Student: The target is citrate lyase acyl carrier protein from Bacillota: MNRPIKTGSAGTLESNDCLVTIEVNSDDSVIIHLESVVKARFGKQIELTIKETCEQLNLVGAIVSVNDKGALDFTIKARVETAVKRSL

The starting binder is a nanobody, numbered sequentially along its chain: QVQLQESGGGLVQAGGSLRLSCAASGGTDDIGTLAWFRQAPGKAREFAAGILTLDGSTDYEDSVKGRFTISRDNAKNTMYLQMNSLKPEDTAVYYCAAVDFLLVVRMNRKSNFDYWGKGTQVTVSS

Tutor: Every structure and binding outcome here is computed, with no measurement behind it.

Student: True or false: relative to the starting design, L102I would favor binding.

Tutor: False; it is predicted to disfavor binding strongly. The binder's L102, in CDR3, makes a backbone hydrogen bond with the target's strand residue I32 and rests against I32 and E47. With isoleucine, no reliable binding mode emerges. Branching next to the backbone may fit poorly here, even with size unchanged.

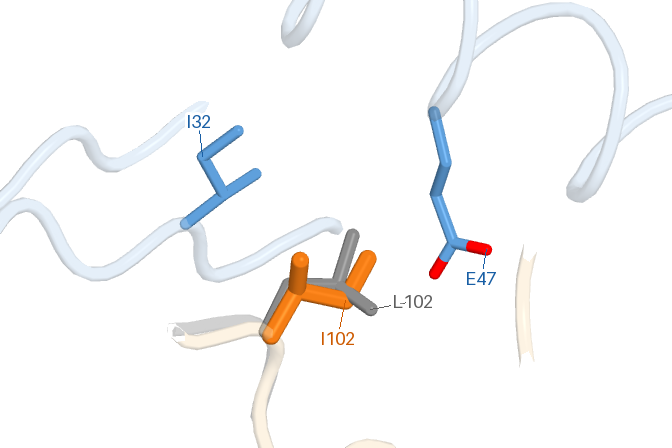
L102I beside target I32 and E47, with the old side chain gray, the new one orange and target residues blue. The close-ups each come from a single predicted structure, whose polar contacts are dashed; the text goes by what most predictions agree on, which may be fewer bonds.

Student: How does N112I alter the way the binder recognises the target?

Tutor: Predicted recognition worsens sharply. N112, in CDR3, only grazes the target's D27, S29 and I31, yet the variant cannot be placed with confidence. Those light contacts hardly explain it, though isoleucine does remove a polar group near two polar target residues.

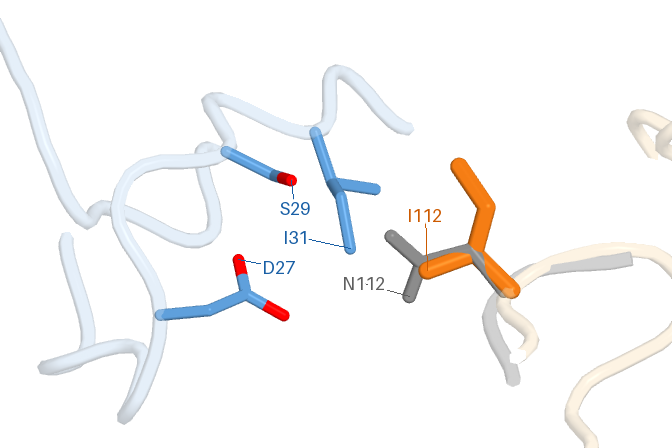
N112I, laid onto the earlier pose, with target D27, S29 and I31.

Student: Would you expect L102M to destabilise the complex?

Tutor: Yes, the complex is likely destabilised. Methionine keeps the backbone bond to target I32 and still lies against I32 and E47, so the contacts do not reveal the cause. Perhaps its flexible, unbranched chain fills the space less snugly than leucine.

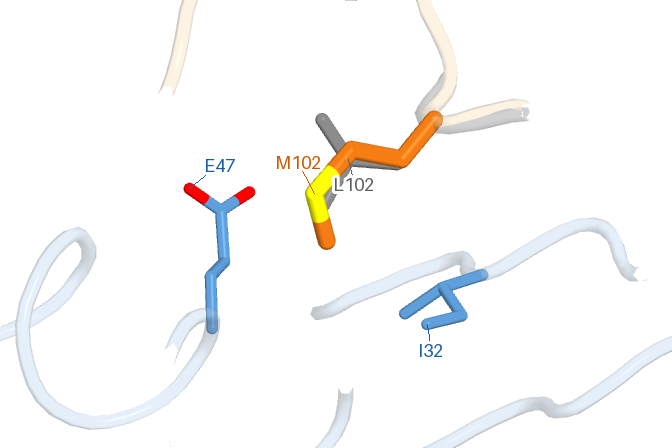
L102M with target I32 and E47.

Student: What consequence does R106V have for binding?

Tutor: Modelled binding becomes much weaker. R106 in CDR3 leans on the target's D28 and S29 and hydrogen-bonds to the S29 backbone. The valine variant has no dependable pose. A short, purely nonpolar side chain may be a poor partner for this polar stretch.

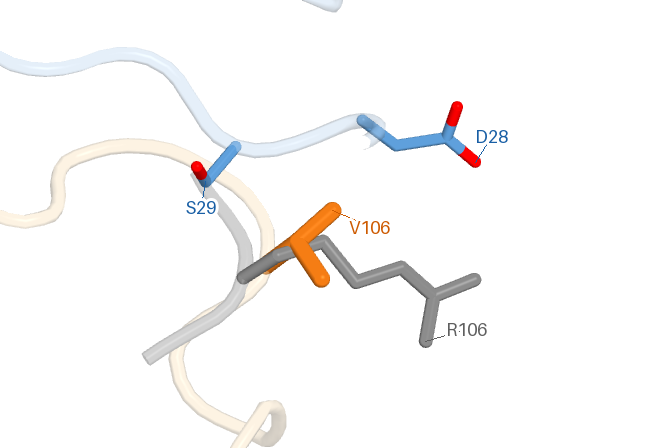
R106V with target D28 and S29.

Student: True or false: L52S would favor binding.

Tutor: False; the prediction is far less favorable. L52, in CDR2, lies against K51 on a target helix, and with serine the binder finds no convincing placement. Lysine has a long hydrocarbon stem beneath its charge, which leucine can cover and a small, polar serine probably cannot.

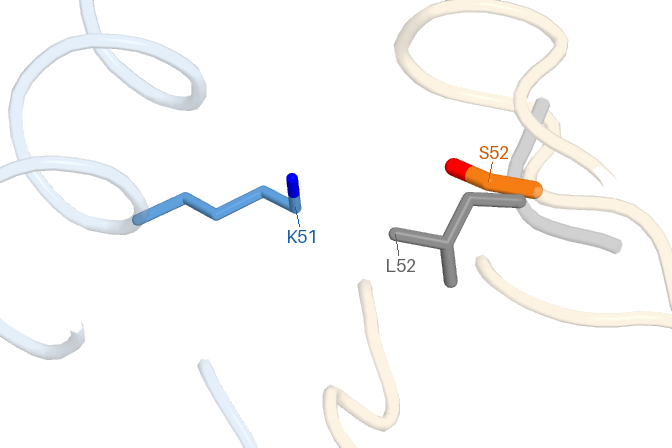
L52S with target K51.

Student: How does L103K affect recognition?

Tutor: It is predicted to worsen greatly. The binder's L103 sits against I31 on the target strand, a pairing of two hydrophobic side chains. Lysine leaves the complex without a trustworthy structure, plausibly because it brings a charge to that nonpolar contact.

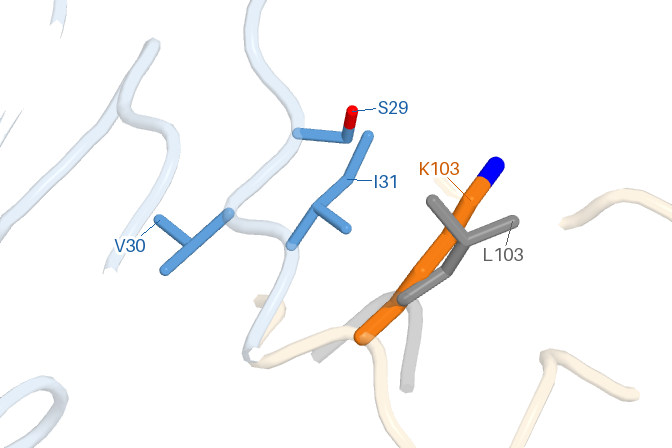
L103K with target S29, V30 and I31.

Student: Would you expect D55W to destabilise the complex?

Tutor: Yes, likely by a wide margin. D55, in CDR2, forms a salt bridge with the target's K51 and touches L48. Tryptophan cannot supply that negative charge and is much bulkier. Either could be why no clear binding arrangement appears.

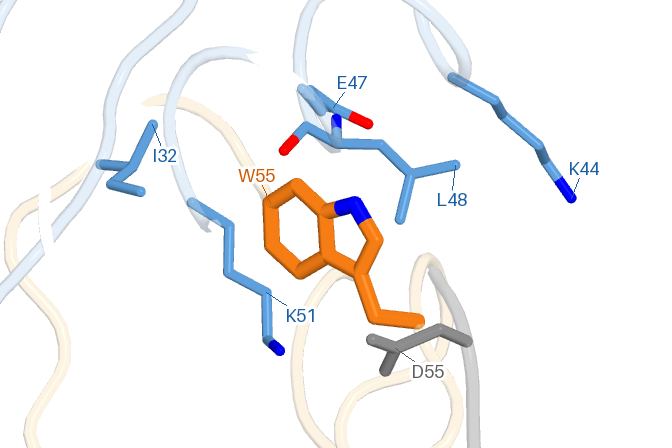
D55W, laid onto the earlier pose, with target I32, K44, E47, L48 and K51.

Student: What does L52V do to binding?

Tutor: Predicted binding becomes much weaker, again with no reliable pose. Valine is hydrophobic like leucine, but shorter. Together with the serine result, this suggests that the binder needs leucine's reach or shape to meet target K51.

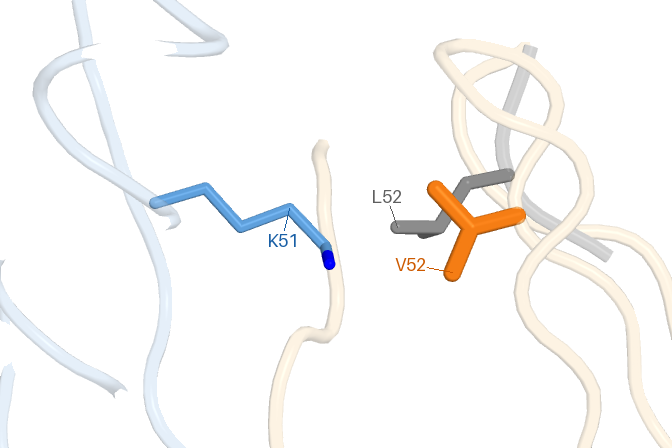
L52V with target K51.

Student: True or false: L103I would favor binding.

Tutor: True; the predicted gain is large, and L103I becomes the running best. Where leucine pressed on target I31, isoleucine only brushes S29, V30 and I31, while the binder's S57 gains a hydrogen bond to target K51. The benefit may come from backbone shape. Isoleucine stays nonpolar, and its branching near the backbone favors an extended chain, which could help CDR3 line up with the target strand.

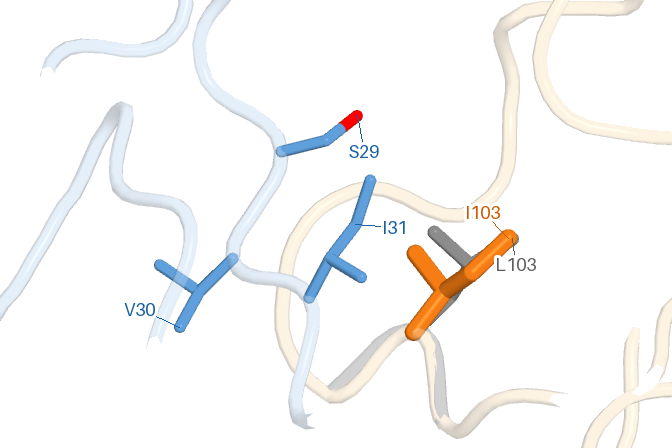
L103I with target S29, V30 and I31.

Student: With I103 in place, how does L102I alter recognition?

Tutor: Predicted recognition is far worse than in the running best. Isoleucine retains the backbone bond to target I32 and the contact with E47, but no longer nestles against I32. The bond from binder S57 to target K51 goes too. Position 102 apparently needs a shape that reaches both strand and helix, so a swap that helps one position can hurt its neighbor.

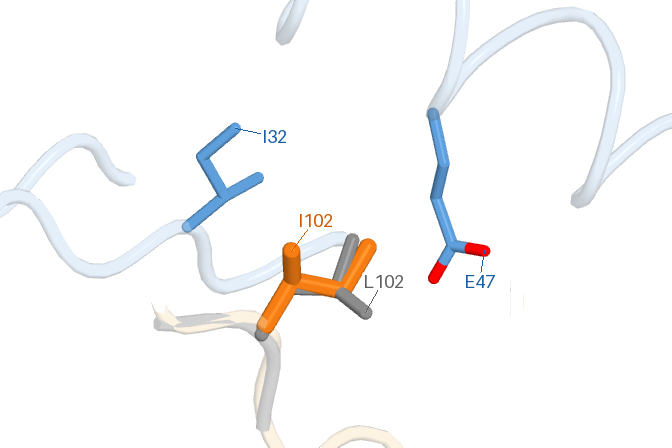
L102I in the I103 background, with target I32 and E47.

Student: Would you expect F101A to destabilise the complex?

Tutor: No, stability likely stays about the same, and the mutation is not kept. F101 in CDR3 covers the target's I31 and H33, while alanine meets only H33. The binder also loses contacts from D55 to L48, S57 to K51 and L102 to I32. However, its N112 settles against I31 and its D30 forms a salt bridge with target K39. These gains may offset the losses.

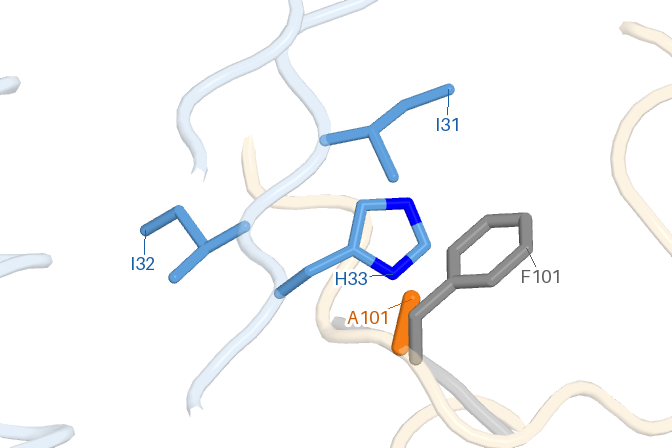
F101A with target I31, I32 and H33.

Student: What consequence does L102N have for binding?

Tutor: Computed binding becomes much weaker, and the binder shifts. Asparagine merely skims target I32 and H33, and the backbone bond to I32 passes to binder I103. In CDR2, L54 and D55 now lean on target K51, while L52 and S57 lose it and D55 leaves L48. A polar amide seems unable to replace the leucine that helps hold CDR3 in register.

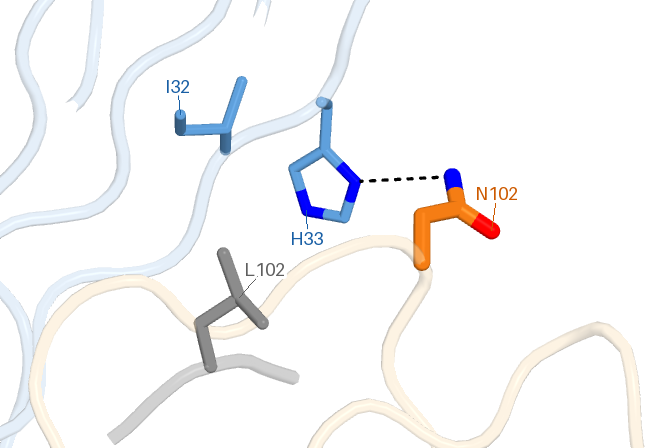
L102N with target I32 and H33, the old binder laid onto the new pose.

Student: True or false: relative to the running best, N112Y would favor binding.

Tutor: False; predicted binding is essentially unaffected, so N112 stays. Unlike the lightly touching asparagine, tyrosine hydrogen-bonds to the target's N25 and D27 and lies against S29 and I31. Binder R106 also gains contact with S29, and R109 a hydrogen bond to S26. These additions bring no evident benefit, perhaps because exposed polar groups bond about as well with water.

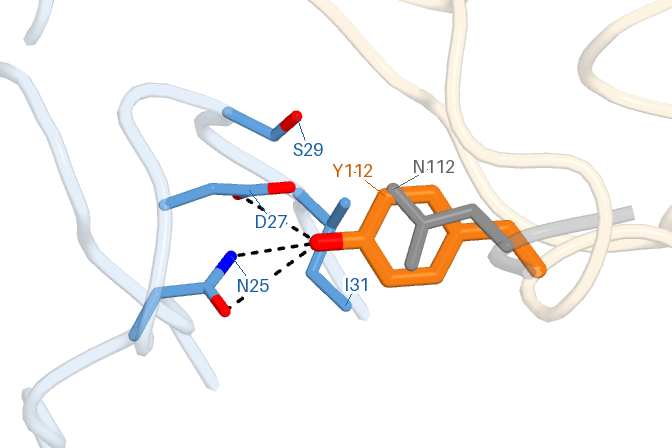
N112Y with target N25, D27, S29 and I31.

Student: How does V105I change recognition?

Tutor: Recognition worsens in the prediction. V105, in CDR3, makes a backbone hydrogen bond with target V30 and rests against it, and isoleucine does both as well. The contacts leave the decline unexplained, although the extra carbon might crowd the site.

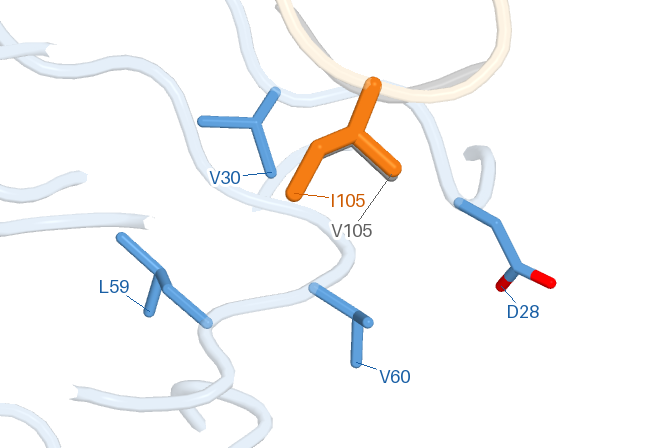
V105I with target D28, V30, L59 and V60.

Student: Would you expect L54Y to destabilise the complex?

Tutor: Yes, it is likely destabilised severely. L54 in CDR2 nestles among K44, E47 and L48 on the target helix. With tyrosine, the binder's position becomes uncertain. A long, rigid ring may not fit a surface that accommodates a compact leucine.

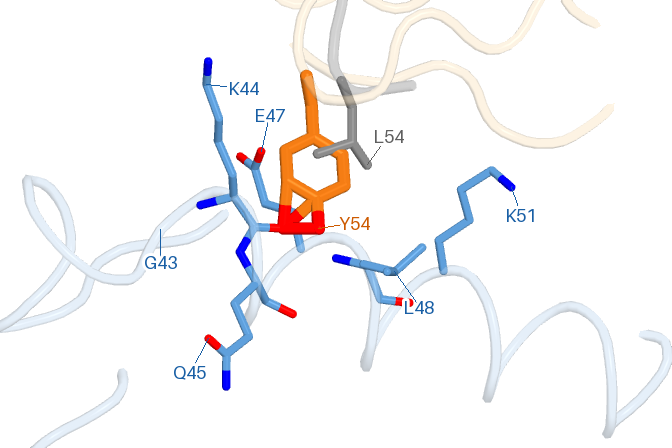
L54Y with target G43, K44, Q45, E47, L48 and K51.

Student: What consequence does V105G have for binding?

Tutor: Predicted binding becomes stronger, so V105G joins L103I in the running best. Glycine gives up valine's backbone bond and contact with target V30, and has no steady partner. Contacts from binder D55 to L48, S57 to K51 and V104 to I32 also disappear, while binder D30, in CDR1, gains a salt bridge with target K39. Since a larger residue hurts here, glycine may relieve crowding or strain and let the binder settle differently.

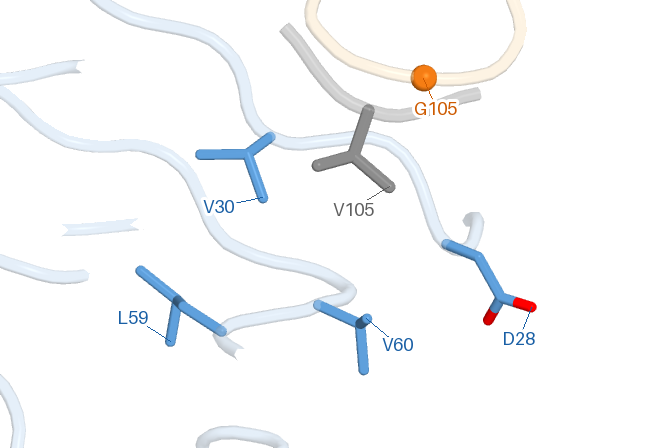
V105G with target D28, V30, L59 and V60.

Student: True or false: D55L would favor binding.

Tutor: False; it is predicted to disfavor binding heavily. Leucine spreads over the target's K44, E47, L48 and K51, but forfeits the salt bridge to K51. Binder I103 gains contact with I31, while L54 loses L48 and V104 no longer rests on V30. As with tryptophan, hydrophobic bulk seems a poor substitute for the charge pair.

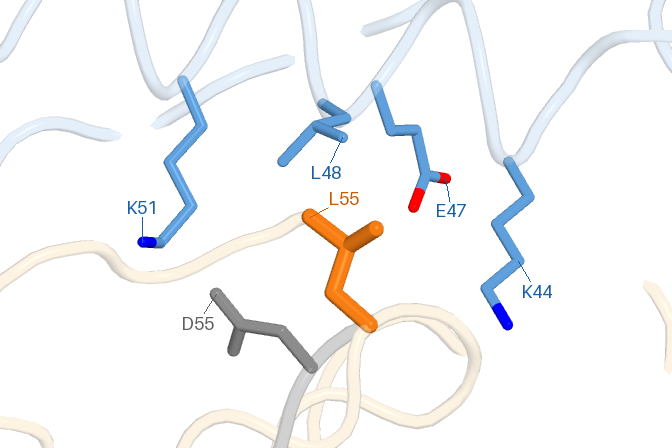
D55L with target K44, E47, L48 and K51.

Student: How does R106T alter recognition?

Tutor: Predicted recognition is about unchanged, and R106 is retained. In the running best, arginine only grazes target S29, and threonine does likewise. Valine's large penalty arose in the starting design, where arginine was more engaged. Either that difference or threonine's hydroxyl could account for the contrast.

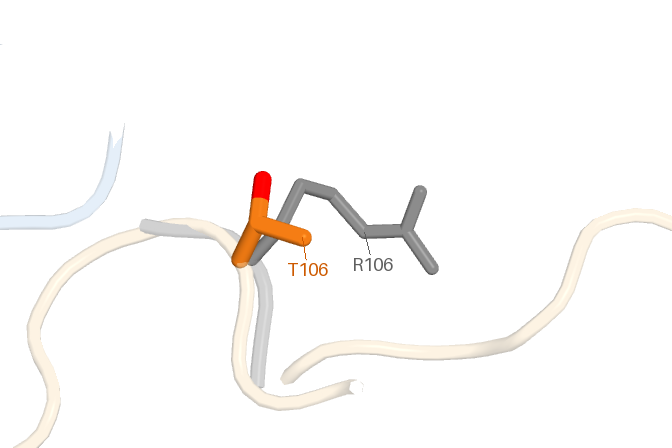
R106T, with no target residue close enough to be drawn.

Student: Which design comes out best overall?

Tutor: The one carrying L103I+V105G, which has a confidently modelled interface and is predicted to bind far better than the start: QVQLQESGGGLVQAGGSLRLSCAASGGTDDIGTLAWFRQAPGKAREFAAGILTLDGSTDYEDSVKGRFTISRDNAKNTMYLQMNSLKPEDTAVYYCAAVDFLIVGRMNRKSNFDYWGKGTQVTVSS

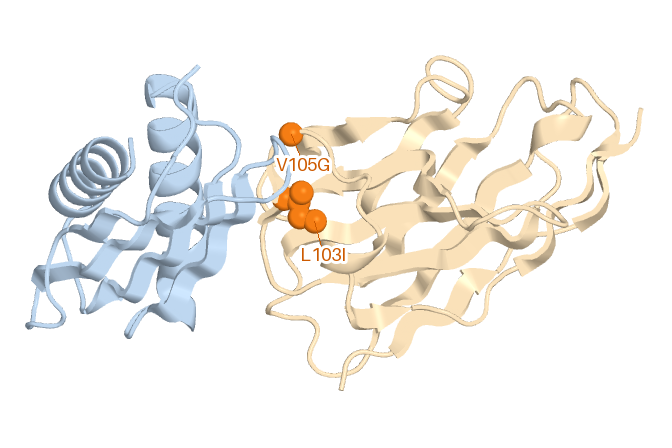
The whole final complex, with the target pale blue, the binder pale orange and the side chains that differ from the start as orange spheres.

Student: What does this target want from a binder?

Tutor: The predictions favor a CDR3 that pairs with the target strand through backbone hydrogen bonds, from binder L102 to I32 and from V104 to V30, with V104 also resting on V30 and K51. Leucine is preferred at 102 over isoleucine, methionine and asparagine. Position 103 does best with isoleucine and poorly with lysine, while 105 favors glycine over added bulk.

On the target helix, they favor binder L52 against K51, L54 among K44, E47 and L48, and an acidic D55 paired with K51. Avoid shortening 52, putting tyrosine at 54 or trading the charge at 55 for a hydrophobe. Salt bridges from binder D30 to target K39 and from R109 to D27 flank the site, though neither is tested by mutation.

Binder positions 101, 106 and 112 look more forgiving, accepting alanine, threonine and tyrosine respectively. Still, valine at 106 and isoleucine at 112 fare badly in the starting design, so a polar group seems safer at those two. Throughout, the predictions favor fitting shape and paired charge over simply adding contacts.